Minibinder design against a Myxococcota CheW-like domain

The target is a CheW-like domain-containing protein from Myxococcota.

Target sequence: MSGALLAMSVESLRVGLSVAVVQEIVDRPPSRPLPRAPAHLVGLASLRGAPLPLVDLGVLLSIGALPPREGRAVIAELEGGLRAGFLVSRVHGVIADAKRQRSTAPLDAALRTVTVGEVLSPDGVTLELDPHALFEVSRAC

Starting minibinder: NNFSDYDYDDPGTLKDQLKFFIKNVPKTKESAKAFIKILFLYYPEQKEEVYKELIEALKDDPNEKIFLEALKEFEEEQRQ

Structure prediction before any mutation:
Amino acid sequence: MSGALLAMSVESLRVGLSVAVVQEIVDRPPSRPLPRAPAHLVGLASLRGAPLPLVDLGVLLSIGALPPREGRAVIAELEGGLRAGFLVSRVHGVIADAKRQRSTAPLDAALRTVTVGEVLSPDGVTLELDPHALFEVSRAC
Amino acid sequence: NNFSDYDYDDPGTLKDQLKFFIKNVPKTKESAKAFIKILFLYYPEQKEEVYKELIEALKDDPNEKIFLEALKEFEEEQRQ
Repeated sequence: MSGALLAMSVESLRVGLSVAVVQEIVDRPPSRPLPRAPAHLVGLASLRGAPLPLVDLGVLLSIGALPPREGRAVIAELEGGLRAGFLVSRVHGVIADAKRQRSTAPLDAALRTVTVGEVLSPDGVTLELDPHALFEVSRAC
Repeated sequence: NNFSDYDYDDPGTLKDQLKFFIKNVPKTKESAKAFIKILFLYYPEQKEEVYKELIEALKDDPNEKIFLEALKEFEEEQRQ
């Protein structure tokens, strides 16, 4: 279970996140923008009453903004209560017992900063994202 | 909400959005602190402006004390 990876995609890029940090997956909720927020912070949503930042993973990783009101929100939390909803195009499922290898693909700087490796599957290569690195860049400009 | 098509020529005021969230966040210390954490951790370039606007948005709010206490606790935790 600790090796399991939630597979998702942003546009055509397949990425994965350890299921250990994923709390739930919901349809992209409505949110309200905060003026002059970083471009990747779409706004704040309410999830069961609690405020939740929505982070456009396409913007954060320099792939391209998701179309308005489209996608799913992957709710992730690290130790210490750092929580965010990462907006993705699609969620594909769980890769159990993921066999990881070093990434051999040329990666843009944004992706290289957060990518720890890759996993091969019948659907192709999935880039494994480091959840701590992902949260760190989501908080930085 | 259409953030990617949002017109930044007229983005509205931060104070108005903060008032909306203050009014709609549950009135508990936990929720207030979560909101404050988001503001100061996800707005790193604007901390002084956000602080000023938050204080102004809390003025005359009947739950001002809960949010001010949460802000104090957040600041104490940042020192640790």

All structures and effects described here are computed, and none comes from measurement.

The first candidate makes the replacement E45→D in the binder loop after helix 2, where the glutamate rests against target C141. The change is predicted to be neutral. The shorter aspartate only grazes C141, while binder Y8 picks up target P33, so the contact at position 45 seems to matter little. The starting sequence remains the working design.

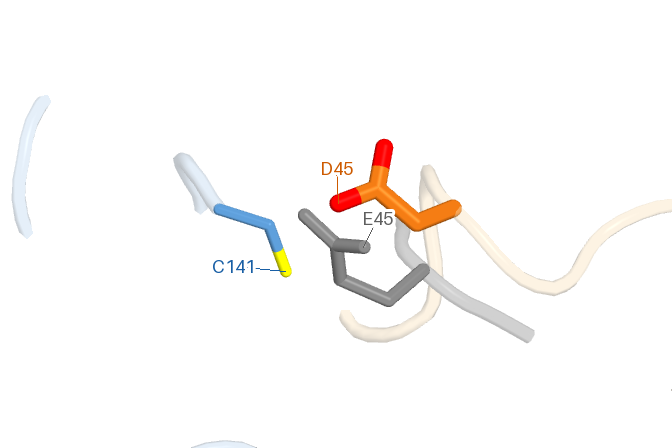
E45→D near target C141, with the old side chain in gray, the new one in orange and target residues in blue. Dashes in these pictures mark polar contacts in a single prediction; the discussion ignores those that don't recur across predictions.

L14→Y + F20→Y alters helix 1, where L14 brushes target L34, P35 and R36, and F20 lies against target R32. Computed binding goes down, and the complex cannot be modelled reliably. A bulky ring at 14 may crowd the target loop, or the added hydroxyl at 20 may fit poorly; the pair does not separate these possibilities.

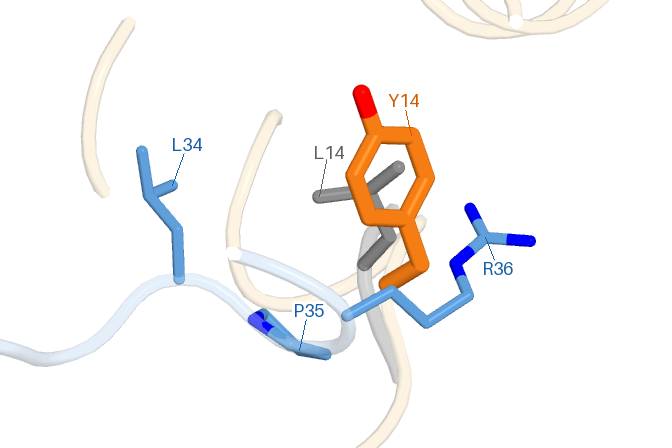
L14→Y with target L34, P35 and R36.

P44→H replaces a proline just past helix 2 that touches target C141. Predicted binding is weaker, with no dependable placement of the binder. Proline restricts the backbone, so it plausibly shapes this turn as well as supplying a contact.

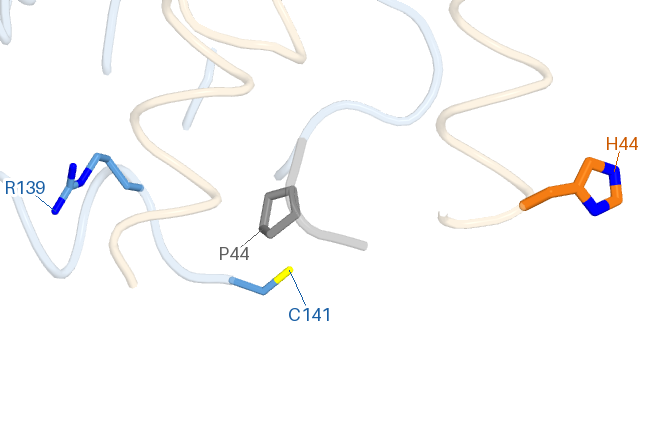
P44→H, overlaid on the earlier pose, with target R139 and C141.

In F3→Y + L39→N, the old phenylalanine near the binder's N terminus has no consistent partner, and the helix 2 leucine only skims target L34. The pair is predicted to be deleterious and leaves the binding mode uncertain. So slight a contact explains little, but L39 may support the binder's own fold, which a polar asparagine would do less well.

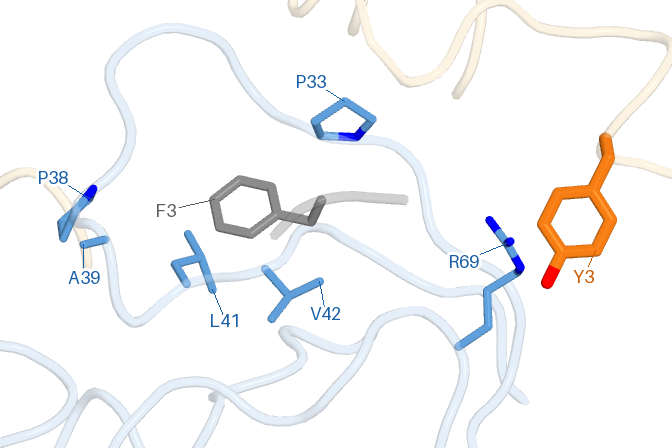
F3→Y, overlaid on the earlier pose, with target P33, P38, A39, L41, V42 and R69.

F35→Y + Y42→H changes two aromatics of helix 2. F35 meets target L44, and Y42 sits among target L41, P53, S138 and R139. Predicted binding is reduced, and no convincing complex emerges. Both replacements add polarity against largely nonpolar surface, and either could be responsible.

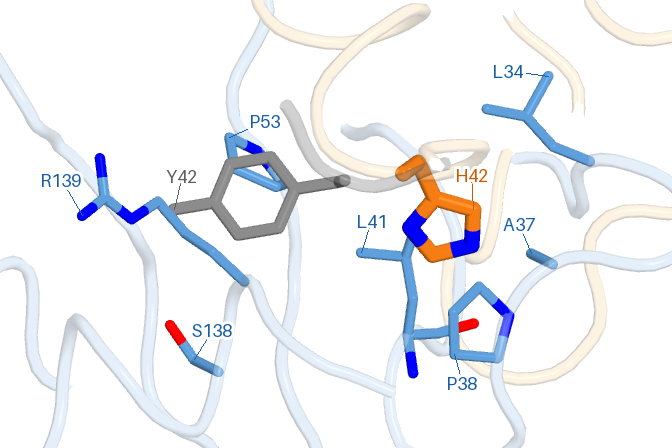
Y42→H, overlaid on the earlier pose, with target L34, A37, P38, L41, P53, S138 and R139.

L14→A + I38→E trims the leucine at the edge of target residues 34–36 and replaces a helix 2 isoleucine that covers target L44, P51 and P53. Computed binding goes down, without a trustworthy pose. The glutamate is the likelier cause, since a leucine and two prolines offer nothing to compensate a buried charge.

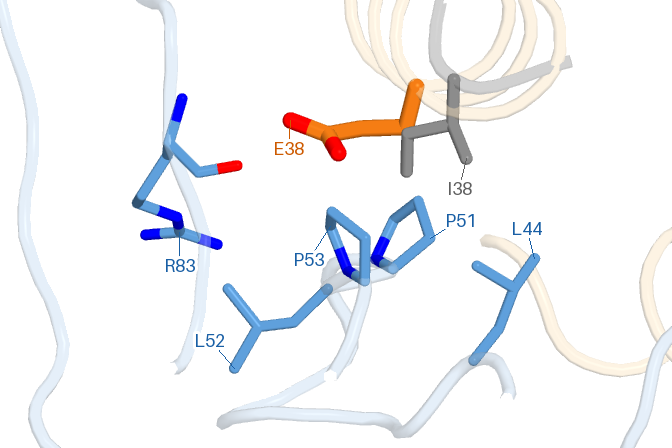
I38→E, overlaid on the earlier pose, with target L44, P51, L52, P53 and R83.

Next comes Q17→D + I38→K. Q17, in helix 1, hydrogen-bonds to target R32 and touches target P35, while I38 occupies the nonpolar patch just described. Predicted binding is weaker, and the binder's position is unresolved. The patch appears to reject charge of either sign, although each charged residue comes with a second replacement that could contribute.

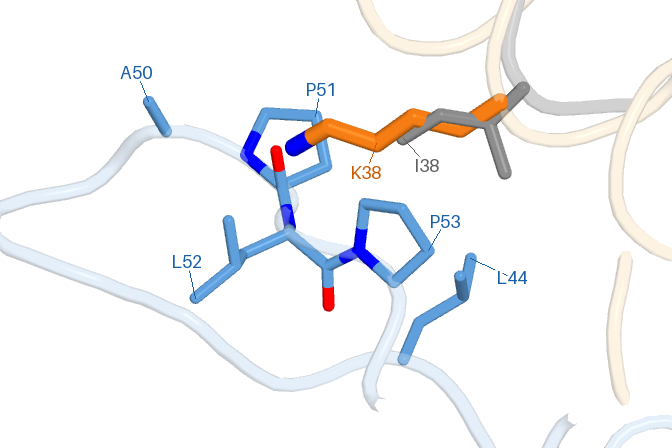
I38→K, overlaid on the earlier pose, with target L44, A50, P51, L52 and P53.

L39→S changes only the leucine that lightly touches target L34. It is predicted to be deleterious, again with no reliable arrangement of the two chains. Both polar residues tried here accompany a loss, which supports a structural role for the leucine. It also means that L39→N could account for the earlier result without any harm from F3→Y.

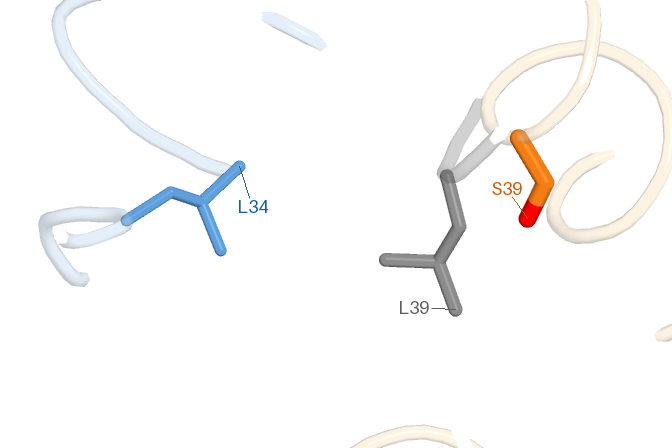
L39→S beside target L34.

F3→Y + Y6→L acts on the N-terminal loop, where F3 lacks a steady partner and Y6 leans on target P33. Predicted binding is essentially unchanged. Y3 reaches the target strand at L44, A45 and S46, L6 keeps the P33 contact, and binder Y8 joins it there. The added contacts bring no net gain, perhaps because the smaller residue at 6 offsets them. The pair is not kept.

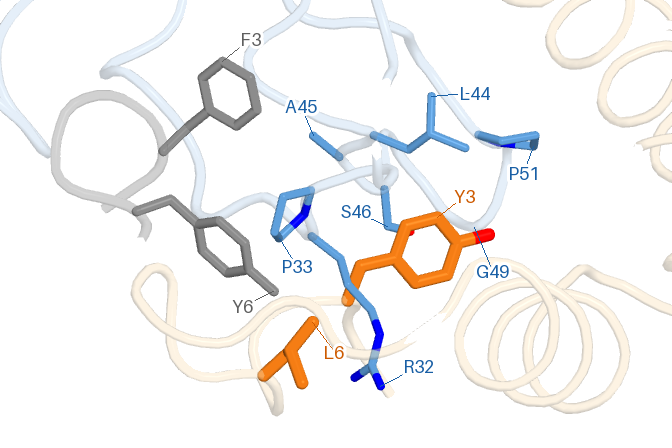
F3→Y + Y6→L, with the old binder overlaid on the new pose, and target R32, P33, L44, A45, S46, G49 and P51.

N2→Y + D60→E replaces two binder loop residues, neither in regular contact with the target. The effect is predicted to be neutral. Y2 lies against target S46 and hydrogen-bonds to the backbone of target G49, while E60 stays off the interface. Binder F3 also gains a backbone hydrogen bond with target S31, and binder P44 reaches target A140. These contacts do not explain the flat result, and the working design stays the same.

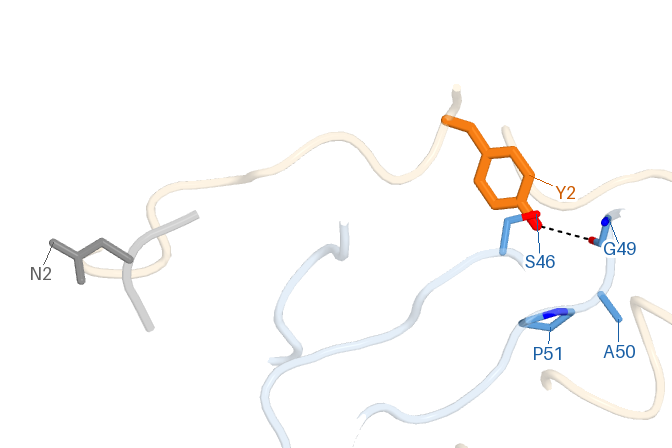
N2→Y, with the old binder overlaid on the new pose, and target S46, G49, A50 and P51.

Y42→E removes the ring lodged among target L41, P53, S138 and R139. Computed binding goes down, and the model settles on no clear complex. Although glutamate could in principle pair with R139, the site seems to need a large, mostly nonpolar side chain, in keeping with the histidine result.

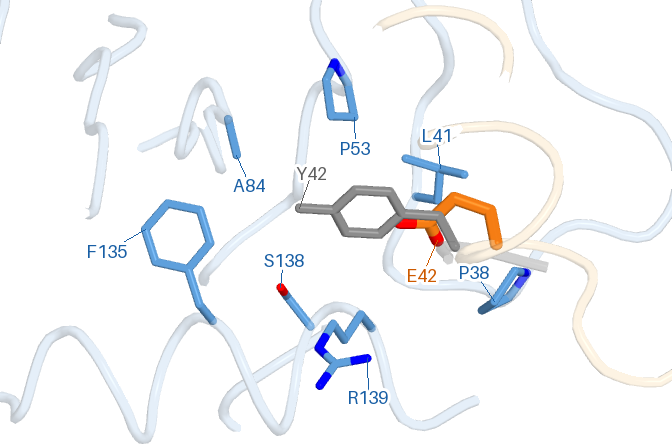
Y42→E with target P38, L41, P53, A84, F135, S138 and R139.

F3→Y + A34→L + I38→L combines the unengaged position 3 with two helix 2 positions: A34 touches target P51, and I38 touches target L44, P51 and P53. Predicted binding is improved, and this candidate becomes the working design. Y3 now spans target P30, S31, R32, L44, A45 and S46. Binder L34 meets P51, and L38 meets P51 and P53. The leucines probably cover the prolines well while the tyrosine anchors the N terminus, but no single replacement can be credited.

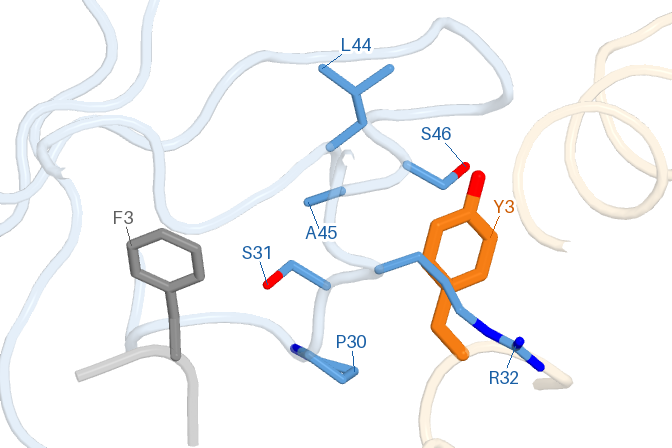
F3→Y, with the old binder overlaid on the new pose, and target P30, S31, R32, L44, A45 and S46.

V25→I adds a methylene in the loop between helices 1 and 2, where valine has no lasting target contact. Computed binding goes up, and I25 is carried forward. The isoleucine makes no steady contact either, so the interface does not explain the gain. Better packing within the binder is one possibility.

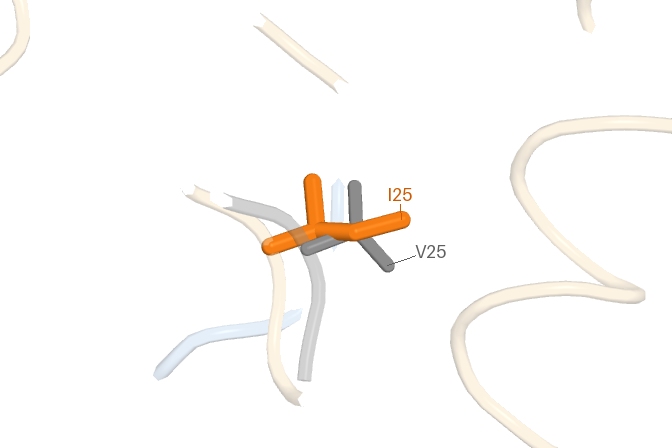
V25→I, with no target residue near enough to be drawn.

Y3→F + F20→W takes the hydroxyl from the tyrosine bridging target residues 30–32 and 44–46, and enlarges the ring beside target R32. Predicted binding is reduced. F3 retains target L44, A45 and S46 but loses P30, S31 and R32, whereas W20 still touches R32. The lost bridge suggests that the hydroxyl helps seat residue 3, though the tryptophan may also carry a cost.

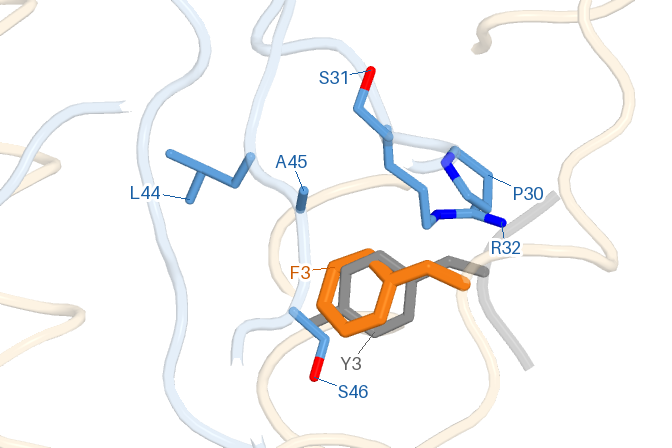
Y3→F with target P30, S31, R32, L44, A45 and S46.

Y42→F + Y43→L changes neighboring tyrosines at the end of helix 2. In the working design, Y42 touches target P38, L41 and P53, and Y43 lies along target L34, P35 and A37, hydrogen-bonding to the P35 backbone. The pair is predicted to be beneficial, and both replacements are kept. F42 contacts target L41, P53 and R139, and L43 contacts target R36 and A37. The hydrogen bond is evidently dispensable in this combination, and a ring without a hydroxyl may better suit the nonpolar site at 42.

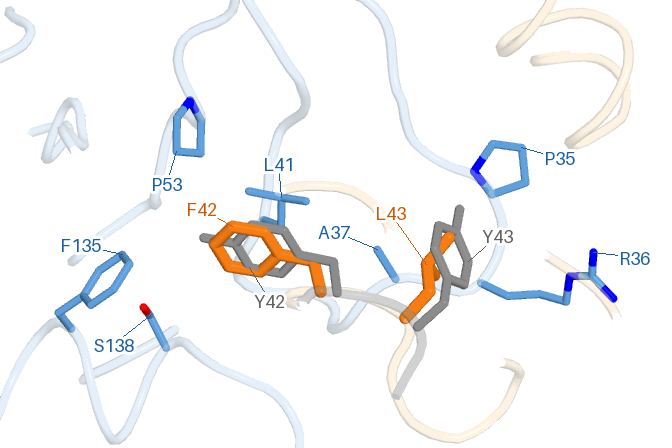
Y42→F + Y43→L with target P35, R36, A37, L41, P53, F135 and S138.

Y3→W + Q17→D replaces the bridging tyrosine and the glutamine that hydrogen-bonds to target R32 and touches target P33 and P35. Predicted binding is much weaker. W3 contacts target L44, A45, S46 and P51 but, like phenylalanine, gives up residues 30–32. D17 forms a salt bridge with R32 and keeps P35, but loses P33. The salt bridge does not rescue the pair, and the loss may reflect the displaced ring, the aspartate's poor helix propensity, or both.

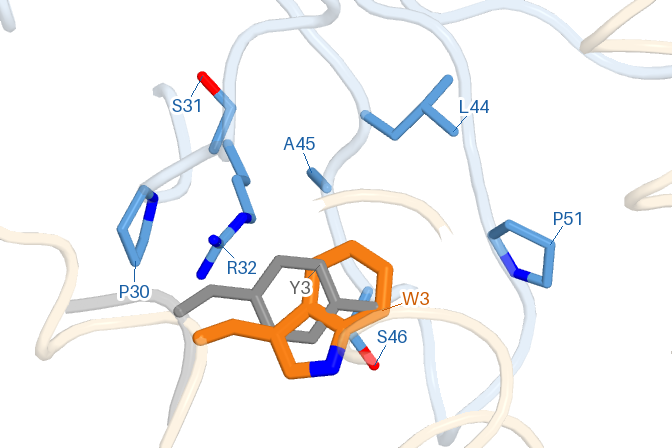
Y3→W with target P30, S31, R32, L44, A45, S46 and P51.

In L14→A + S31→M, the leucine makes only glancing contact with target P35 and R36, and the helix 2 serine has no stable partner. Predicted binding is stronger, making this the working design. A14 sits against target P35, and M31 reaches target A50. Binder S4, Y8 and L18 gain target P30, R69 and P35, respectively. Binder Q17 loses its hydrogen bond to R32, and binder L39 and L41 lose target L34 and R139. Alanine may let helix 1 approach more closely while methionine extends the nonpolar surface. The result also points to I38→E as the problem in the earlier L14→A pair.

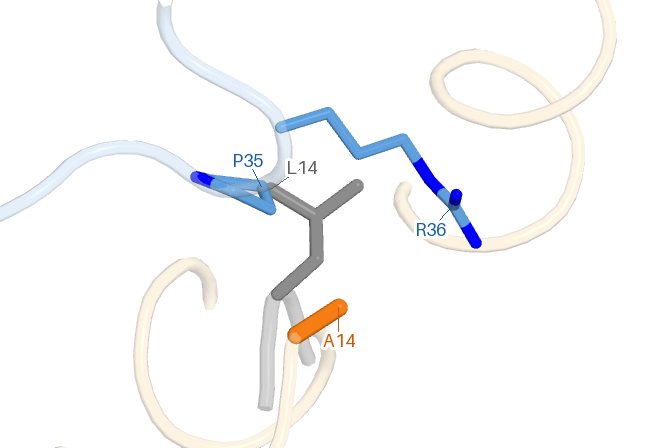
L14→A with target P35 and R36.

Q17→D + F35→Y + F42→L touches three parts of the interface. Q17 contacts target P33 and P35, F35 contacts target L44, and F42 fits among target L41, P53, F135, S138 and R139. Computed binding goes down sharply, leaving no credible pose. Leucine may underfill the site at 42, but D17 and Y35 each appear in other unfavorable combinations, so the cause cannot be assigned.

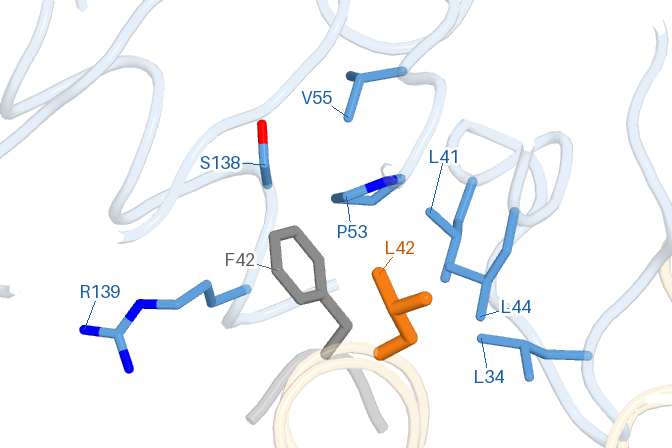
F42→L, overlaid on the earlier pose, with target L34, L41, L44, P53, V55, S138 and R139.

L41→F enlarges a helix 2 residue that just reaches target L82 and R139. Predicted binding is about unchanged. F41 contacts both more fully and makes a backbone hydrogen bond to R139, and binder K37 trades its L82 contact for a hydrogen bond to the backbone of target G80. Binder F42 loses R139, however, and binder D5 loses its backbone hydrogen bond to target R32. Gains and losses appear to cancel, and L41 stays.

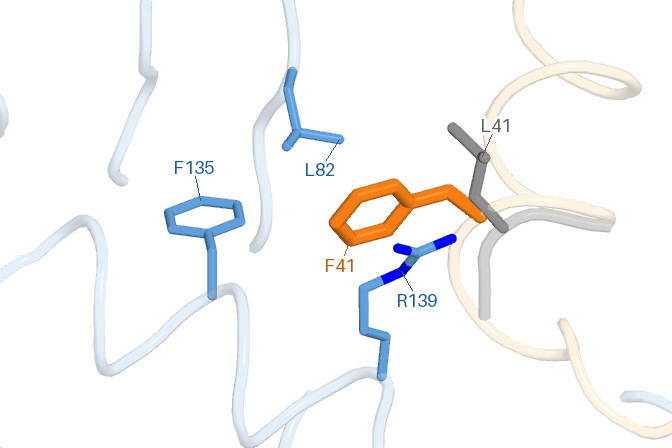
L41→F with target L82, F135 and R139.

The best design overall carries F3→Y + L14→A + V25→I + S31→M + A34→L + I38→L + Y42→F + Y43→L. Its predicted binding is far stronger than that of the starting sequence, and its interface is modelled with confidence.

Final sequence: NNYSDYDYDDPGTAKDQLKFFIKNIPKTKEMAKLFIKLLFLFLPEQKEEVYKELIEALKDDPNEKIFLEALKEFEEEQRQ

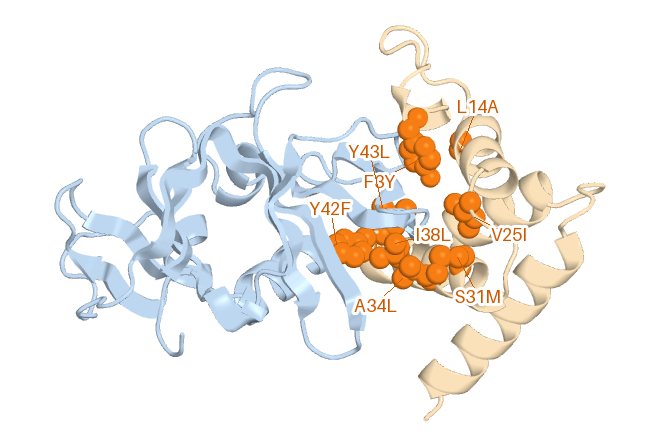
The final complex, with the target in pale blue, the binder in pale orange and side chains that differ from the start as orange spheres.

The predictions favor a nonpolar face on binder helix 2. M31, L34, F35 and L38 cover target A50, P51, L44 and P53, and F42 places an aromatic ring among target L41, P53, F135, S138 and R139. At the N terminus they favor tyrosine at 3, the only residue tried there that reaches both target residues 30–32 and the strand at 44–46.

Along the target loop from R32 to A37, the favored design uses a small residue at 14, neutral Q17, nonpolar L18 and L43, and aromatic F20 and F21. Binder Q46 and E53 supply a hydrogen bond and a salt bridge to target R36, though neither is tested by replacement. The predictions also favor I25, L39 and P44, probably for the binder's own shape.

The clearest replacements to avoid, each predicted to be deleterious alone, are glutamate at 42, serine at 39 and histidine at 44. Charge at 38, aspartate at 17, tyrosine at 14 or 35, larger or more polar rings at 20, and histidine or leucine at 42 are disfavored only in combinations, so that evidence is less certain. Extra contacts from positions 2 and 41 bring no predicted gain.